# Antibody Fv substitutions against a DUF35 domain-containing protein

The target is a DUF35 domain-containing protein from Pseudomonadota.

Target sequence: MTNTYDKPLPTIDEYSKGYWALARQHQLSVQVCRHCGHRHFPASPVCPSCLSDVQTWEPVSGRGTLVSWATFHRAYWNAFRDDLPYHVCLIQLDDGPIVVGNFGNGIPDNVKMGMPMKVQFEDVTPDVSLARFVPA

Starting Fv: VH: QVQLVQSGAEVKKPGASVKVSCKASGYTFTDFFIHWVRQAPGQGLEWMGYIVIYNGETKYNEKFKGKATMTSDTSASTAYMELSSLRSDDTAVYYCARHAKRGPEMEYWGQGTTVTVSS VL: DIVMTQSPSTLSASVGDRVTITCKASQSIEDLLAWYQQKPGKAPKLLISDATSLQSGVPSRFSGSGSGTEFTLTISSLQPDDFATYFCQQLLAAPYTFGQGTKLEIK

A model of the two together, with the target as the first chain:
């Protein structure tokens, strides 16, 4: 999907570059504070627990459970008009925090809270691969 | 000055266990991880894992899960690594190391502890 | 696991030579690479962080370059104190693997 991706792209910055490096290799990761060991997502310039700015990215299994989801029937950007309705999911990762994503193959037929999920990456540009979630 | 001082050399028989200590000084012990690195005779360096001193959590290289157990005693500013069910191929020098203040690289190293496993 | 491959395994050189040691990663690690020097019977010593950043107290004849998958350590004019074994280490993802090492020997 070269040069045809017209949706807003995430900002790759100094404190998130490790995440995107791992995502380009199709590995999901979380940020780990090197002072207190707190694991969190999304990327933050400081640890939300102790405010240290020394943090690393560590790969995780990419497996988790579905906490909740929401369906959107309206788009606020033209690029999302063709994707309506679209769904956002919350995934409790086995290895730590809750992450926000989209279903990789649309909403599952038997979707329910607690169902097992796994990450699947969508390569949208040479620099950006997006985590999607599908039934495990 | 940051210093990591390890316990002395050990000679053990197969099947025994050993506990290596790493005493830290010159910094706030709970502010950093302690890493453990192994070097078999004539070989390269192998990262074994780290312990988060602040809360005691550990991350192991899968190769050493079940072999190594990393702990710490914050009141003594000391990290420990125990090797269980020793075999002759556990013969190595074992280092502790502390990462840099601003990055993950291992800036400070203990002097190493030689563990020799022989009959 | 990210595999780090150093070349050459052994390098013979004379005082005053310019030497280079190469480290290749099995996947992109961006600039998250460190270089260490180890002399016989001693602990490793950190030389370079983030592929290019020289540690305090390390002589300026040492330099690092590279990003992504290929990295080099260069010693611009070899000194007697530089004969040692050199290791690279990736710091992107646990397990934080080392290269197998390059032994720099006097010719």

All structures and binding outcomes here are computational predictions, and none comes from an assay.

## The target's loops and helical surface

Step 1 is H:Y54->V in CDR-H2 (H: and L: mark the binder's heavy and light chains, target residues have no prefix, and each chain is numbered sequentially). The tyrosine rests against C36 in a target loop. Incorporating H:Y54->V is predicted to reduce affinity, so the starting Fv remains the current lead. The variant has no reliable pose, but valine may be too short to cover C36 as the ring does.

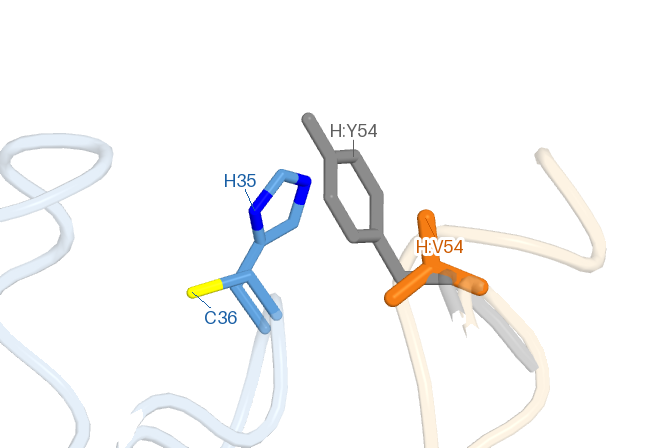
H:Y54->V near target H35 and C36, with the old side chain gray, the new one orange and target residues blue. Dashes in these pictures mark polar contacts in a single prediction; some don't hold up in repeat predictions, and the text doesn't count them.

Step 2, H:G103->A, adds a methyl group to a CDR-H3 residue that only grazes V54. This variant's predicted binding is weaker than that of the current lead. Its placement is uncertain, and so slight a contact explains little. Glycine permits backbone angles that alanine disfavors, which could matter for the loop's shape.

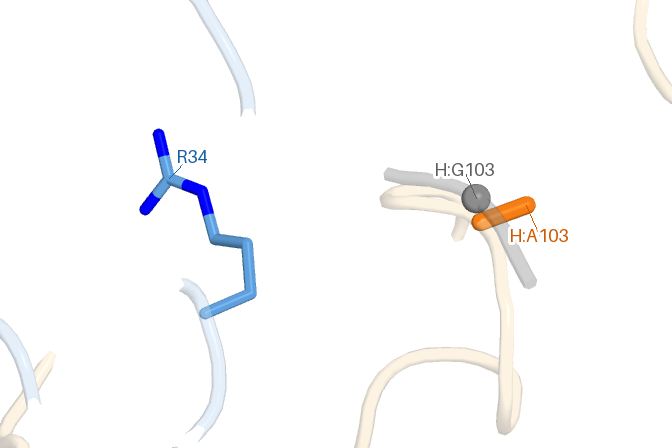
H:G103->A shown with target R34.

Step 3 combines H:D31->Y/H:K59->Y/L:L92->Y. H:D31 in CDR-H1 hydrogen-bonds to target H35, H:K59 in CDR-H2 brushes E58, and L:L92 in CDR-L3 sits against the helical residues A21 and L22. Benchmarked against the current lead, the variant ranks lower for predicted binding. No dependable structure emerges. Three new aromatic rings might crowd the interface, but the loss cannot be assigned to any one of them.

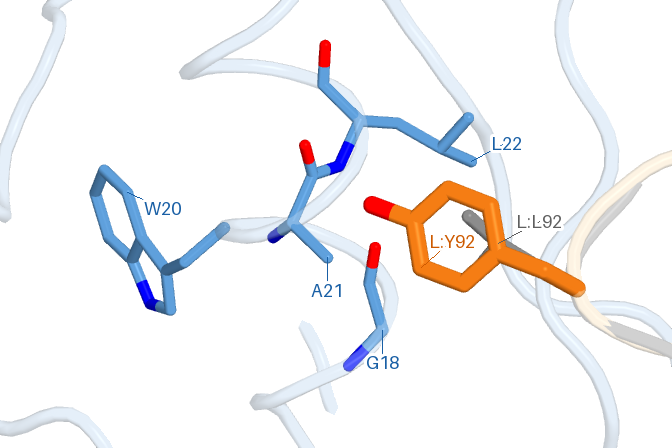
L:L92->Y laid onto the earlier design's pose, with target G18, W20, A21 and L22.

Step 4 is L:E30->W in CDR-L1, where the glutamate lies against A21 and forms a salt bridge with R24. The computed verdict is that this substitution destabilizes binding. Where the tryptophan settles is unclear. It cannot balance the arginine's charge, so the missing ion pair is a plausible cause.

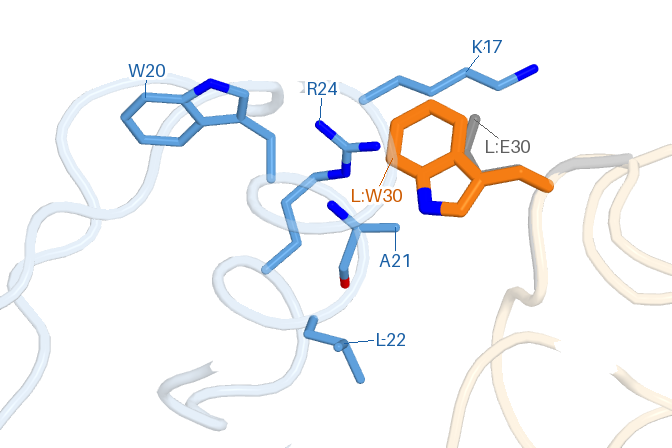
L:E30->W laid onto the earlier design's pose, with target K17, W20, A21, L22 and R24.

## Around target H35, C36 and E58

Step 5, H:N55->V, replaces a CDR-H2 asparagine that hydrogen-bonds to the backbone of C36. In this variant, the binder's modelled hold on the target is weaker. The new contacts are unresolved, but valine's side chain cannot form a hydrogen bond and may leave a polar backbone group without a partner.

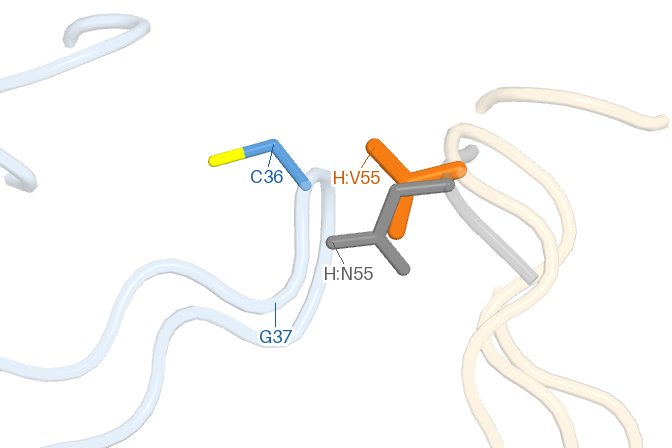
H:N55->V beside target C36 and G37.

Step 6 is H:F33->W/H:Y54->M/L:Y96->W. H:F33 in CDR-H1 lies across C33, R34 and G37, H:Y54 covers C36, and L:Y96 in CDR-L3 hydrogen-bonds to E58. Incorporating all three is expected to reduce affinity. The complex cannot be modelled with confidence. The bulkier tryptophans, the lost hydroxyl at E58 and the lost ring at C36 are all possible causes.

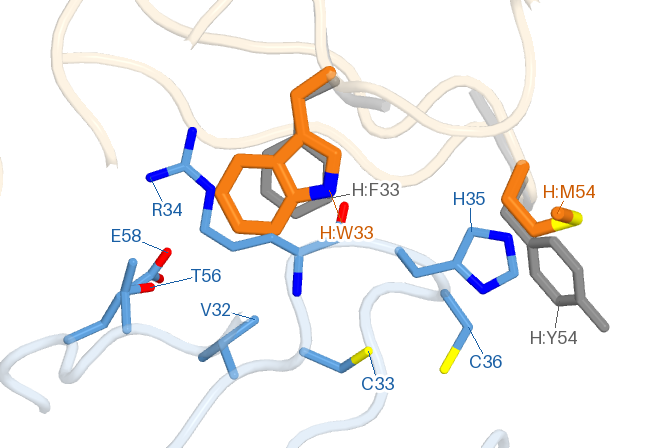
H:F33->W/H:Y54->M with target V32, C33, R34, H35, C36, T56 and E58.

Step 7 makes H:Y50->L in CDR-H2. This tyrosine both leans on E58, a strand residue, and hydrogen-bonds to it. The leucine variant's binding is predicted to be weaker than the current lead's. With no trustworthy pose, the reason is an inference: a carboxylate at an interface needs hydrogen-bond donors to replace water, and leucine's side chain offers none.

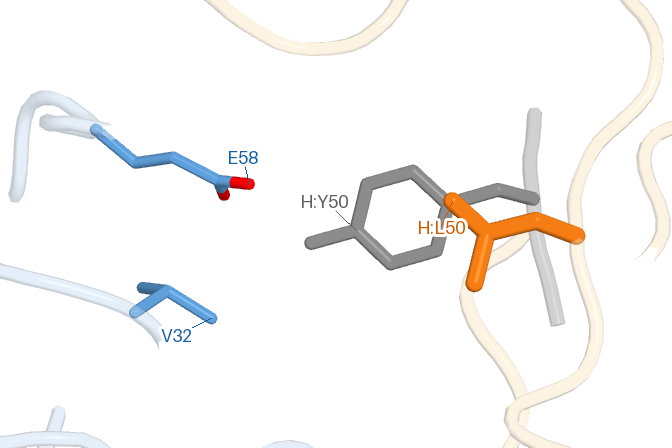
H:Y50->L near target V32 and E58.

Step 8 is H:D31->L alone, replacing the aspartate that touches and hydrogen-bonds to target H35. Set against the current lead, it ranks lower in computed binding. Its geometry is uncertain. The lost hydrogen bond is one candidate, but a larger, wholly nonpolar side chain may simply be a poor fit beside this histidine.

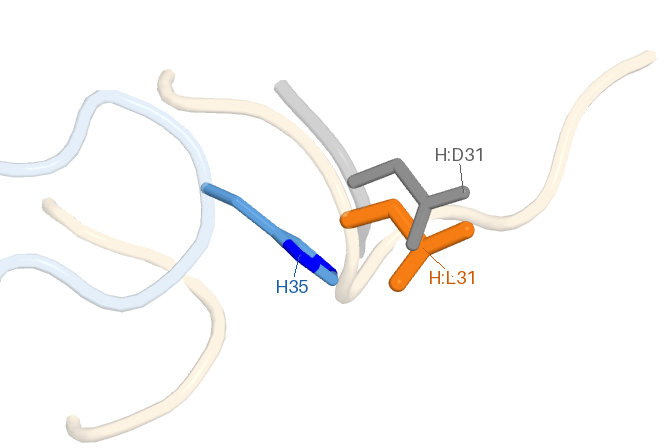
H:D31->L next to target H35.

## Along the target from D53 to P59

Step 9 brings together H:K101->N/L:A94->F/L:Y96->H. H:K101 in CDR-H3 has only marginal contact with V54, as does L:A94 in CDR-L3 with P59, while L:Y96 hydrogen-bonds to E58. The prediction classes this set as destabilizing for binding. No clear binding mode results. Histidine might fall short of E58, or phenylalanine might be too large, but the effects cannot be separated.

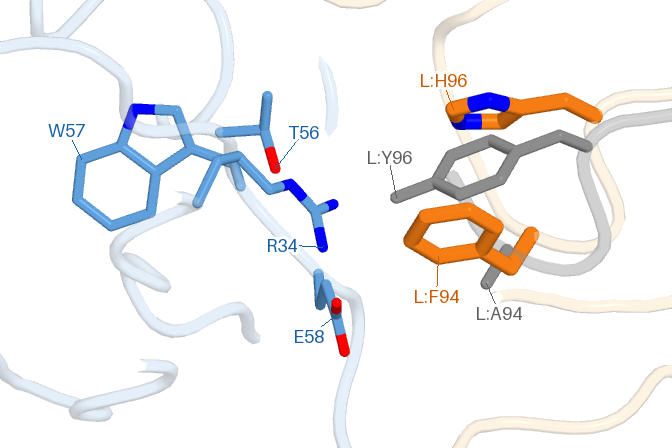
L:A94->F/L:Y96->H with target R34, T56, W57 and E58.

Step 10, H:K101->Y, changes only the lysine that skims V54. With tyrosine there, the binder's predicted hold on the target is weaker. The variant cannot be placed reliably, and the lysine's sparse contacts do not account for the loss.

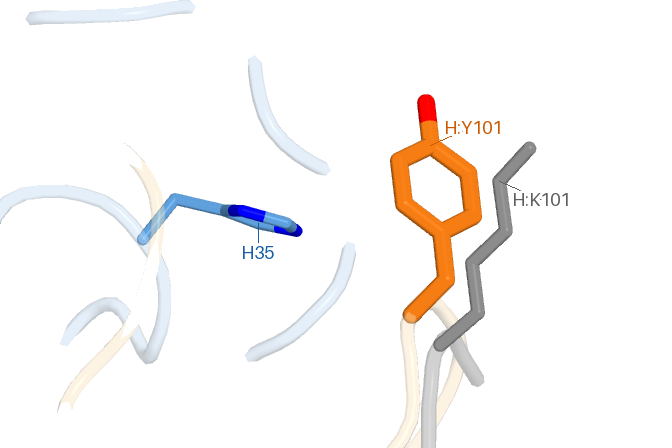
H:K101->Y shown with target H35.

Step 11 moves one residue along CDR-H3 to H:R102->W. The arginine forms a salt bridge with D53 in a target loop. Incorporating tryptophan is predicted to reduce affinity. The pose is again in doubt, but as at L:E30, a large neutral ring probably fails to compensate for a matched pair of charges.

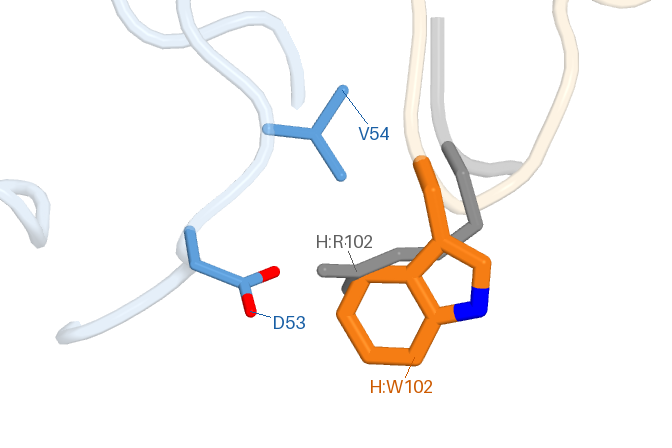
H:R102->W beside target D53 and V54.

Step 12 is L:A94->T, at the alanine that just reaches P59. This variant's computed binding is stronger than that of the current lead, and the substitution is carried forward. The threonine lightly touches both E58 and P59. A small polar side chain may fill this edge a little better, though such faint contacts do not fully explain the gain.

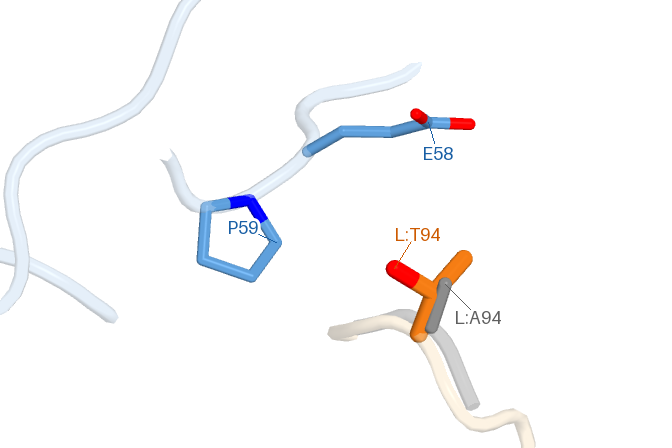
L:A94->T near target E58 and P59.

## R34 and the helical surface

Step 13 applies H:F33->L/L:Q27->L/L:T94->E. In the current lead, H:F33 contacts R34 and G37, L:Q27 in CDR-L1 rests on Q25, and L:T94 brushes E58 and P59. Benchmarked against that lead, the variant ranks far lower for predicted binding and is dropped. It yields no credible pose. A glutamate near E58 could be repelled, and leucine lacks phenylalanine's flat face, but none of the three substitutions is isolated here.

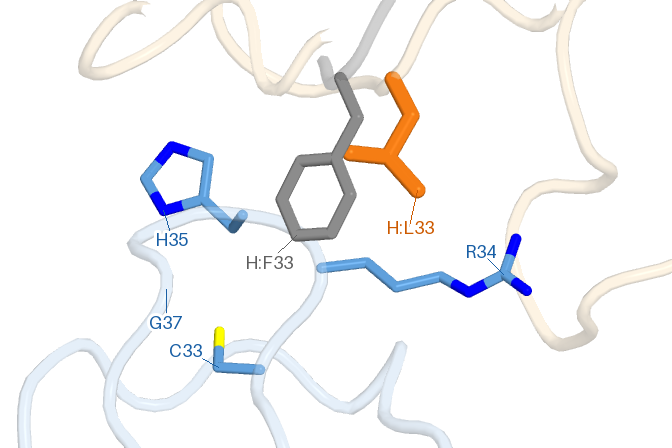
H:F33->L with target C33, R34, H35 and G37.

Step 14 is L:L92->F, at a leucine that nestles against target L22 in the current lead. The computed verdict is strongly destabilizing for binding, so the leucine stays. The ring's position is not established. Both residues are hydrophobic, which suggests a problem of shape: a rigid aromatic may not fit against the helix. The tyrosine in step 3 is consistent with that reading.

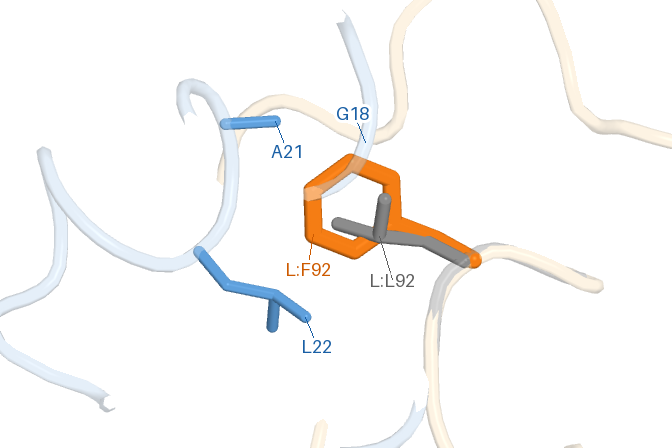
L:L92->F laid onto the earlier design's pose, with target G18, A21 and L22.

Step 15 makes H:H99->D in CDR-H3, where the histidine lies against R34. In this variant, the binder's predicted hold on the target is far stronger, and it becomes the current lead. The aspartate forms a salt bridge with R34. Histidine is mostly uncharged at neutral pH, so the gain probably comes from giving a counter-charge to an arginine already in the interface.

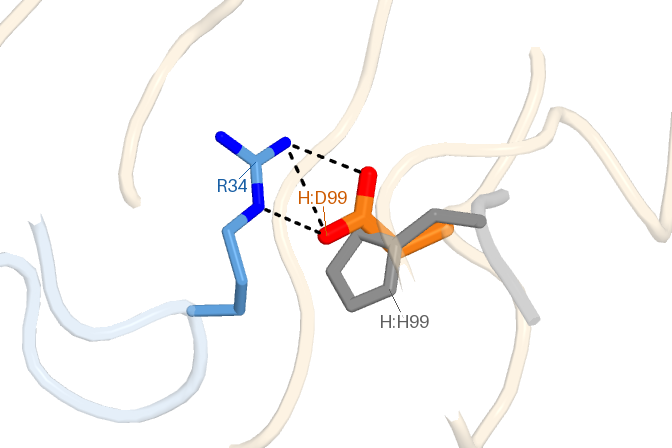
H:H99->D beside target R34.

Step 16 is H:D31->T/L:Q27->A/L:L32->F. H:D31 hydrogen-bonds to target H35, L:Q27 touches Q25, and L:L32 in CDR-L1 has no consistent target contact. Incorporating the set is predicted to boost affinity, and all three are carried forward.

L:F32 now lies against K17 and G18, where glycine's lack of a side chain plausibly lets a ring approach the helix. L:A27 still touches Q25, and the backbone of neighboring L:S28 gains a hydrogen bond to that glutamine. H:T31 keeps contact with target H35 without the hydrogen bond, so that bond appears dispensable in this combination. One possible cost is that L:D31 now sits near the like-charged E14. The added helix contacts may outweigh these drawbacks, but no single substitution can take the credit.

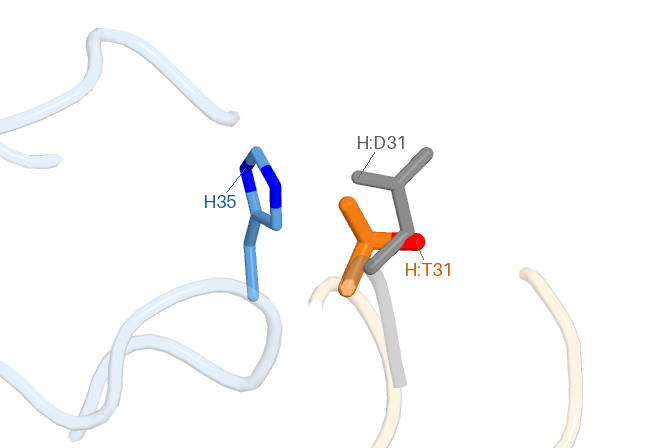
H:D31->T next to target H35.

Step 17 is H:D99->G/L:F32->Y/L:Y96->D. H:D99 pairs with R34, L:F32 covers K17 and G18, and L:Y96 hydrogen-bonds to E58. This variant's modelled binding is weaker than that of the current lead, so it is set aside.

L:Y32 keeps the same helix contacts. H:G99 makes no lasting contact, and L:D96 takes over the salt bridge to R34 while giving up the bond to E58. Elsewhere, H:F33 loses a contact with V32, and H:N55 loses its hydrogen bond to the C36 backbone. Pairing R34 from another position apparently does not offset these losses, although each substitution's share is unknown.

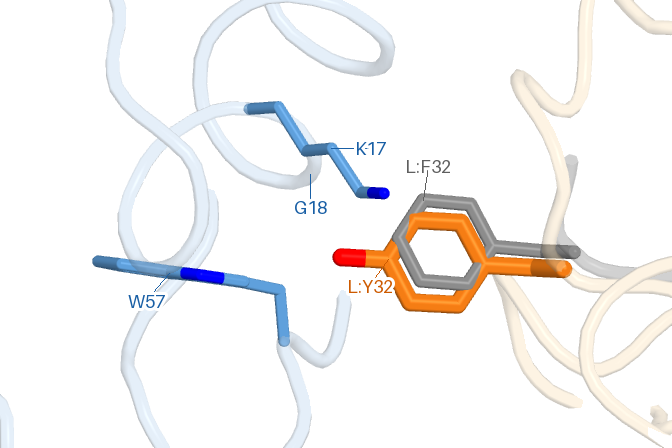
L:F32->Y with target K17, G18 and W57.

## The interface as a whole

The best design of the series is the one from step 16, carrying H:D31->T/H:H99->D/L:Q27->A/L:L32->F/L:A94->T. Its predicted binding ranks far above the starting Fv's, and its interface is modelled with confidence.

Final Fv: VH: QVQLVQSGAEVKKPGASVKVSCKASGYTFTTFFIHWVRQAPGQGLEWMGYIVIYNGETKYNEKFKGKATMTSDTSASTAYMELSSLRSDDTAVYYCARDAKRGPEMEYWGQGTTVTVSS VL: DIVMTQSPSTLSASVGDRVTITCKASASIEDFLAWYQQKPGKAPKLLISDATSLQSGVPSRFSGSGSGTEFTLTISSLQPDDFATYFCQQLLATPYTFGQGTKLEIK

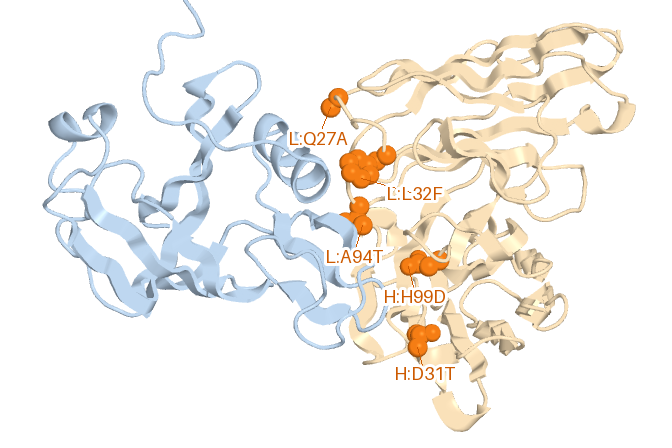
The whole final complex, with the target pale blue, the binder pale orange and side chains that differ from the start as orange spheres.

The predictions favor matched charges. The clearest case is aspartate at H:99 facing R34. The final model also pairs H:R102 with D53, L:E30 with R24 and L:D31 with K17, though L:D31 is never varied. They also favor keeping the hydrogen bonds from H:Y50 to E58 and from H:N55 to the C36 backbone. L:Y96 gives E58 a second partner, but it is only ever changed alongside other residues.

For packing, the preferred design has aromatic rings at H:33 and H:54 against the stretch from V32 to G37, leucine at L:92 against the helical surface, and threonine at L:94. Phenylalanine at L:32, alanine at L:27 and threonine at H:31 are favored as a group.

The predictions argue against trading salt bridges for tryptophan, or putting aliphatic side chains in place of H:Y50, H:Y54 or H:N55. They also disfavor leucine at H:31, tyrosine at H:101, alanine in place of H:G103 and, most sharply among the single substitutions, phenylalanine at L:92.